The starting design was a helical minibinder of 63 residues, modelled against a D-alanyl-D-alanine carboxypeptidase from Pseudomonadota. All structures and binding effects described here were computed, not measured.

Target sequence: MLNPTEAERSQQAPPQSTPAKEKSGASWVNKFPGSTSTDDLDPVFRDKVKKFLAAIADAGGSVAIAATYRPRERAYLMHYSSKVSRGDIEAAKVPAMAGVDIEWVHASEEASKKAASAMAKAFGIVYPPALISRHTERCAIDMTVSGIVGKKIKNASNEEVEIKKLSDLNAVGASYGVNKLVSDPPHWSDDGH

Starting sequence: MKIKELYKQASEEKGEKLDFSSFMDAVKNKSEKQLKKYLEYFLQMAKEHGLKDLEKFLKKVLQ

The binder's third helix laid Tyr38, Tyr41, Phe42, Gln44 and Met45 across a largely nonpolar target surface including Thr144, Leu166, Pro185 and Pro186. Further along, binder Glu48 hydrogen-bonded to target Leu166 and Ser167, and binder His49 to target Asn170 and the Val182 backbone. Elsewhere, binder Asp19 and Asp25 formed salt bridges with target Arg70 and Arg74, respectively.

The first trial gave the binder aspartate in place of Glu12, valine in place of Asp19, isoleucine in place of Ser22 and methionine in place of Phe42. Predicted affinity stayed about level, so the starting design was retained. Polar bonds to target Arg70 gave way to packing, with Val19 against target Tyr127 and Ile22 against target Arg70, His135 and Asp142. Gains and losses may have cancelled.

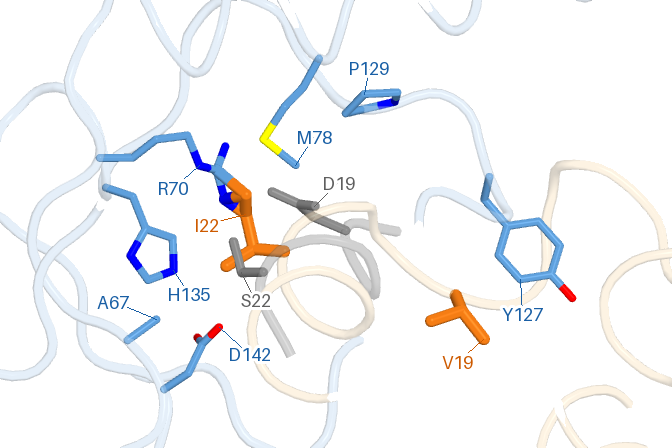
Isoleucine in place of Ser22 and valine in place of Asp19 near target Arg70 and Tyr127, with old side chains gray, new ones orange and target residues blue. In every panel, a dashed line is a polar contact in that particular model; the description keeps to bonds found in a majority of the models.

The second trial put isoleucine in place of Glu12, glutamine in place of Asp19, asparagine in place of Met24 and leucine in place of His49. Modelled binding suffered badly, and no reliable pose emerged. Leucine's side chain could not supply the histidine's hydrogen bonds, one possible cause.

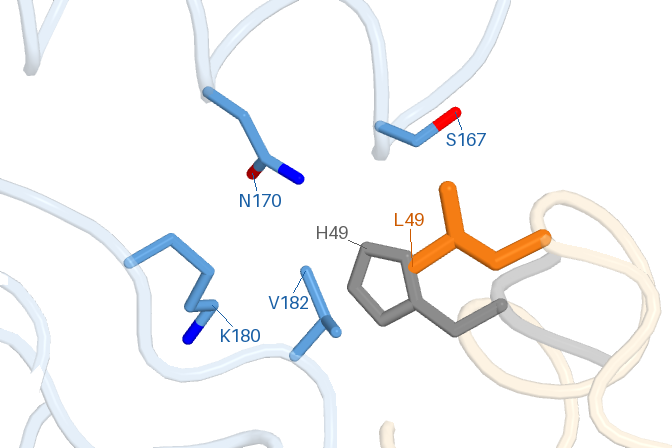
Leucine in place of His49, near target Asn170 and Val182.

The third trial brought tyrosine in place of Asp19, aspartate in place of Ser22, tryptophan in place of Glu48 and tyrosine in place of Leu54. This form was predicted to perform far worse than the start. Its placement was uncertain, but a bulky indole seemed a poor replacement for a carboxylate that had accepted hydrogen bonds from the target backbone.

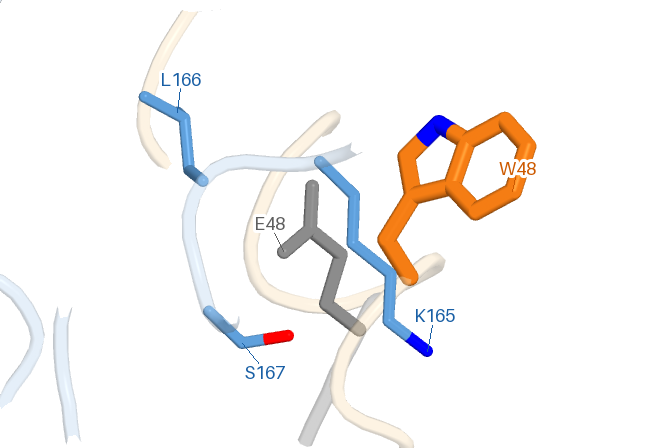
Tryptophan in place of Glu48, overlaid on the earlier pose beside target Lys165, Leu166 and Ser167.

With threonine in place of Glu12, tryptophan in place of Phe42 and isoleucine in place of both Gln44 and Glu48, the fourth variant looked like a far worse binder in the predictions. It could not be placed with confidence. Losing Glu48's hydrogen bonds was again a candidate cause, as was crowding of the target prolines by Trp42.

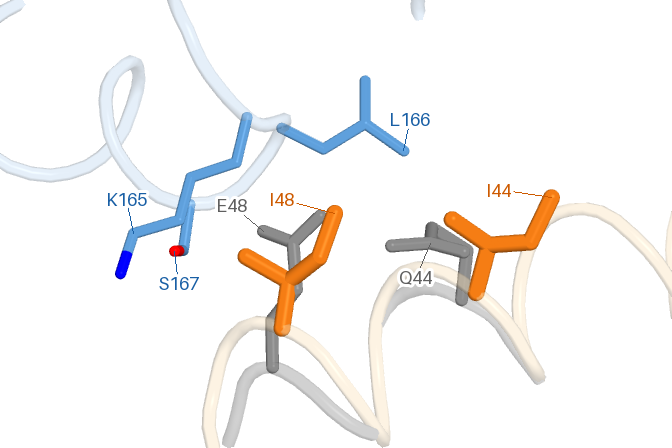
Isoleucine in place of Glu48 and Gln44, overlaid on the earlier pose near target Leu166 and Ser167.

Once the fifth trial introduced leucine in place of both Ser11 and Met45, lysine in place of Ser22 and alanine in place of Phe23, the computed interaction weakened. The pose was unresolved, though Lys22 may have been repelled by target Arg70, the serine's former partner.

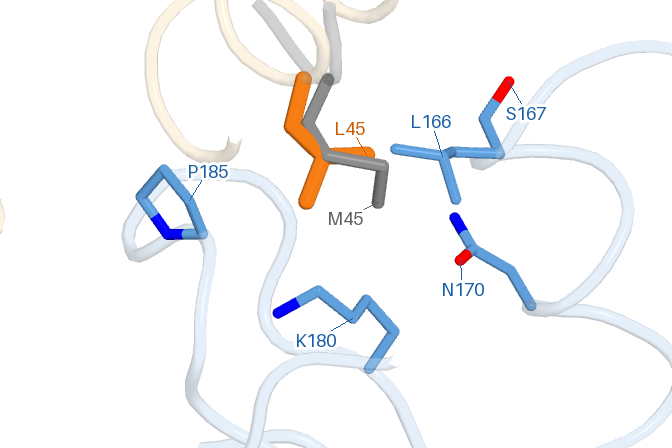
Leucine in place of Met45, near target Leu166, Lys180 and Pro185.

The sixth trial combined methionine in place of Leu18, glutamate in place of Asp19, leucine in place of Met45 and phenylalanine in place of Leu51. Predicted affinity fell sharply. Both original leucines had rested against target Ser183 and their replacements may have fitted poorly, but there was no dependable pose to confirm it.

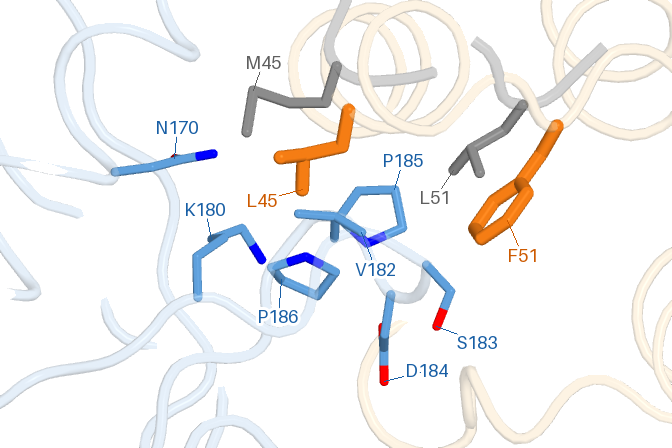
Leucine in place of Met45 and phenylalanine in place of Leu51, overlaid on the earlier pose near target Ser183 and Pro185.

The seventh trial put asparagine in place of Lys17, isoleucine in place of Asp19, glutamate in place of Asp25 and tyrosine in place of Phe42. Modelled binding improved, making this the best design so far. Position 19 lost its salt bridge, but the longer Glu25 reached both target Arg70 and Arg74, perhaps compensating. Tyr42 kept an aromatic ring against target Pro185 and Pro186, a generally favorable pairing. All four substitutions were carried forward, their separate contributions unknown.

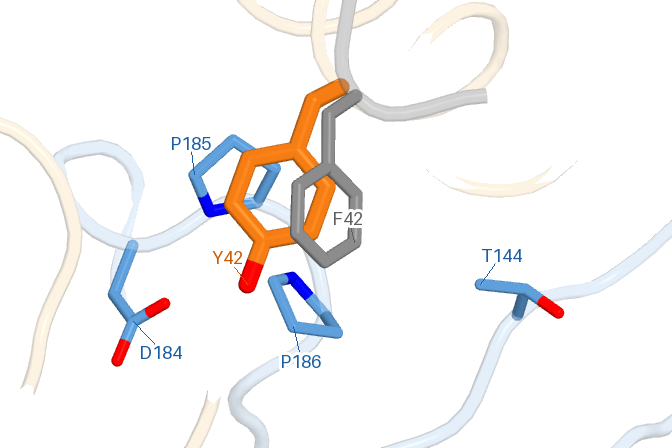
Tyrosine in place of Phe42, near target Pro185 and Pro186.

The eighth trial used tyrosine in place of Gln9, serine in place of both Gly15 and His49, and lysine in place of Asn17. This form was predicted to perform far worse than the best design so far. Ser15 preserved a backbone hydrogen bond to target Tyr127. Ser49, probably too short, lost the bonds to target Asn170 and Val182 and only grazed the valine.

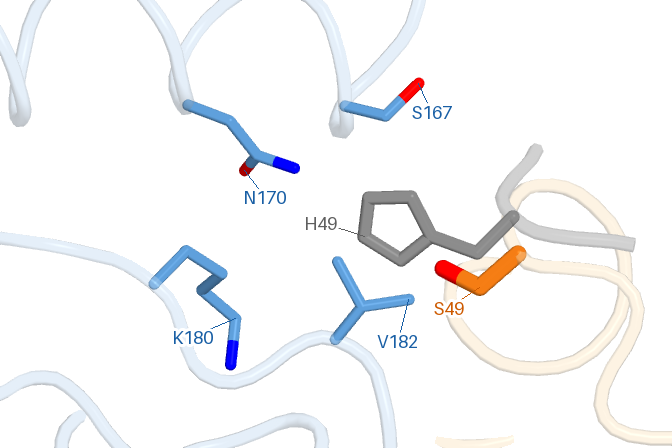
Serine in place of His49, near target Asn170 and Val182.

The ninth variant had aspartate in place of Gly15, serine in place of Met24, glutamine in place of Tyr38 and phenylalanine in place of His49. As modelled, it looked like a much poorer binder, with no trustworthy pose. Phe49 offered a ring without histidine's hydrogen-bonding nitrogens, and packing on target Gly124 and Thr144 may also have suffered.

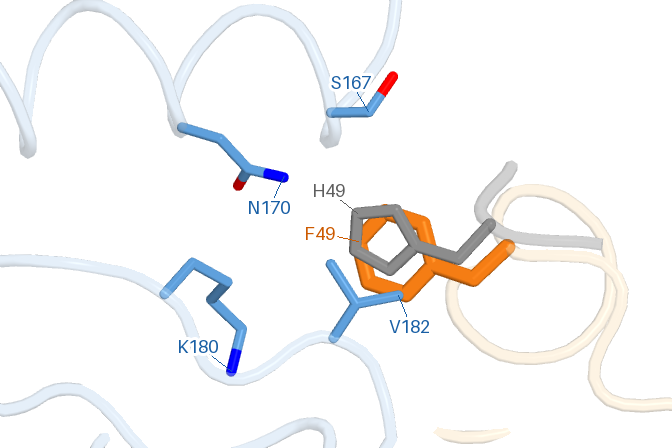
Phenylalanine in place of His49, near target Asn170 and Val182.

Once the tenth trial introduced arginine in place of Glu12 and lysine in place of both Gly15 and Glu16, the predicted interaction weakened greatly. This stretch had lain beside target Val126 and Tyr127, but its new position was uncertain. Added positive charge or lost glycine flexibility could have been responsible.

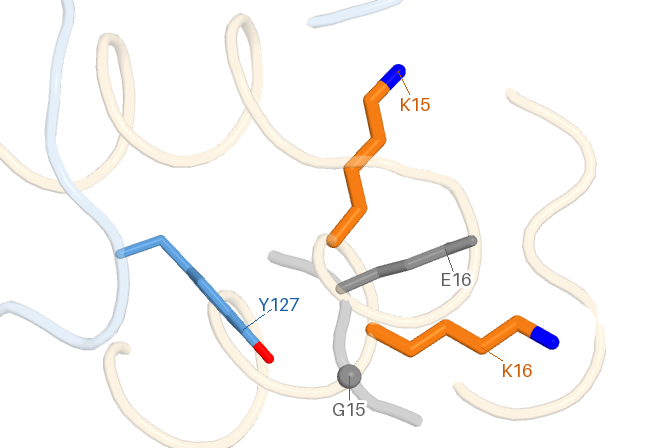
Lysine in place of Glu16 and Gly15, overlaid on the earlier pose beside target Tyr127.

The eleventh trial brought glutamine in place of Glu16, isoleucine in place of Phe20 and alanine in place of Glu25. Computed affinity fell. Ala25 gave up both arginine salt bridges, and Ile20 lost the phenylalanine's packing on target Ser183 and Asp184. New contacts elsewhere apparently did not make up for this.

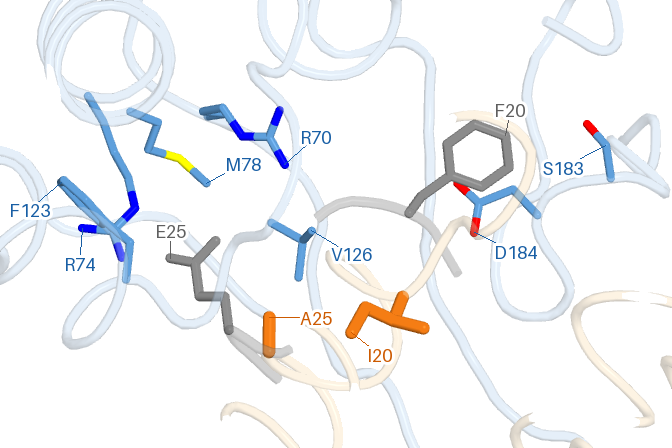
Alanine in place of Glu25 and isoleucine in place of Phe20, with target Arg70, Arg74, Ser183 and Asp184.

The twelfth trial put tyrosine in place of Gly15, histidine in place of Phe20, aspartate in place of Glu48 and phenylalanine in place of His49. Predicted binding suffered severely, leaving no credible pose. Asp48 kept the charge with less reach, so both hydrogen-bonding positions on the third helix may have been compromised together.

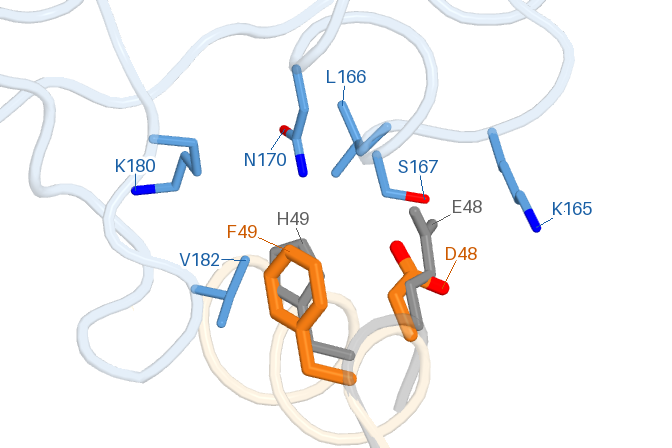
Phenylalanine in place of His49 and aspartate in place of Glu48, overlaid on the earlier pose near target Ser167 and Asn170.

The thirteenth trial combined leucine in place of Phe20, tyrosine in place of both Lys28 and His49, and phenylalanine in place of Leu54. The modelled form performed far worse than the best design so far. Tyr49 still bonded to target Asn170 but missed the Val182 backbone, while positions 20 and 54 largely lost their packing on the target loop from Ser183 to Pro185. Any of these losses could have mattered.

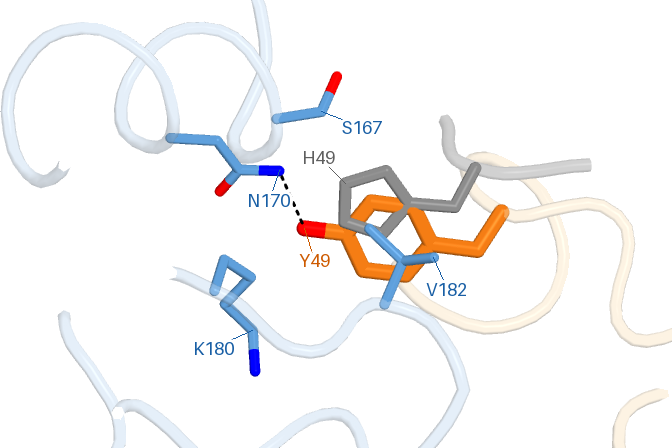
Tyrosine in place of His49, near target Asn170 and Val182.

The fourteenth variant had proline in place of Leu18, isoleucine in place of Tyr38, glutamate in place of Gln44 and leucine in place of Met45. It looked like a better binder in the predictions and became the best design so far. Leu45 kept the packing on target Leu166 and Pro185 and added Ser167, while binder Tyr41 gained a hydrogen bond to the target's Val145 backbone. Glu44 stayed against target Leu166, and Ile38 lost touch with target Thr144. Leu45 had also appeared in two poorer variants, so its own effect remained unclear.

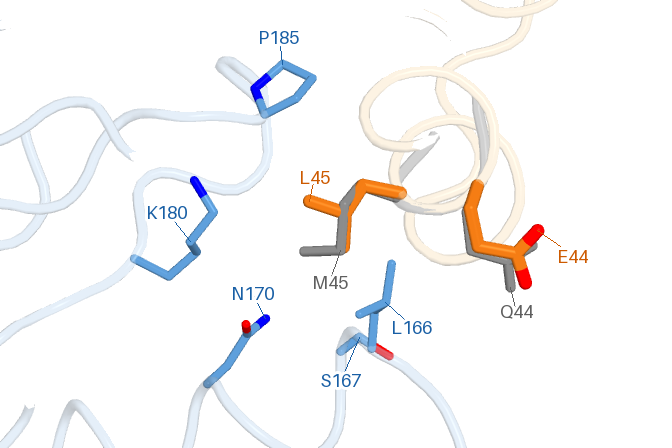
Leucine in place of Met45 and glutamate in place of Gln44, near target Leu166, Ser167 and Pro185.

Once the fifteenth trial introduced lysine in place of both Leu6 and Gln9 and isoleucine in place of Phe20, the computed interaction strengthened, and the substitutions were kept. Neither lysine touched the target steadily, and Ile20 retained target Pro185 and Pro186 while losing Asp184. The contacts did not explain the gain.

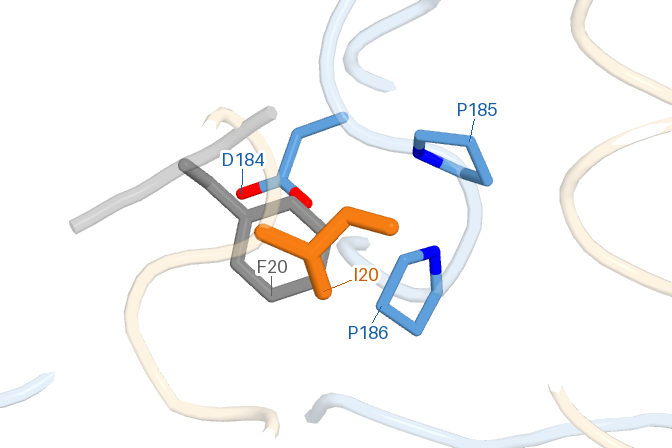
Isoleucine in place of Phe20, near target Asp184, Pro185 and Pro186.

This design was the best overall, combining the substitutions of the seventh, fourteenth and fifteenth trials. It was predicted to bind far better than the start, with a confidently modelled interface.

Final sequence: MKIKEKYKKASEEKGENPIISSFMEAVKNKSEKQLKKILEYYLELAKEHGLKDLEKFLKKVLQ

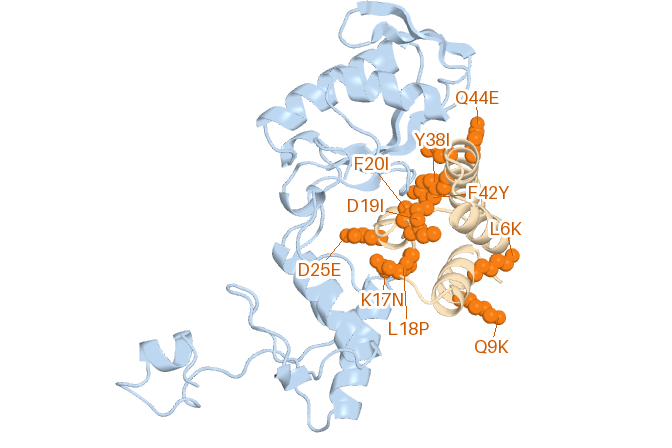
The final complex, with the target pale blue, the binder pale orange and side chains that differ from the start as orange spheres.

The predictions favored a binder anchored by its third helix, with Glu48 hydrogen-bonded to target Leu166 and Ser167, and His49 to target Asn170 and Val182. Every variant replacing either fared far worse, although none changed them alone. Nearby, they favored aromatic rings at binder positions 41 and 42 and aliphatic side chains at 20, 45, 51 and 54, covering target Val145, Leu166 and the loop from Ser183 to Pro186. An acid at binder position 25 suited target Arg74, whereas Asp19 and Tyr38 were replaceable. On the evidence of combined substitutions, the changes to avoid were removing that acid, disturbing binder Glu48, His49 or Gly15, and putting aromatic bulk in place of Leu51 or Leu54.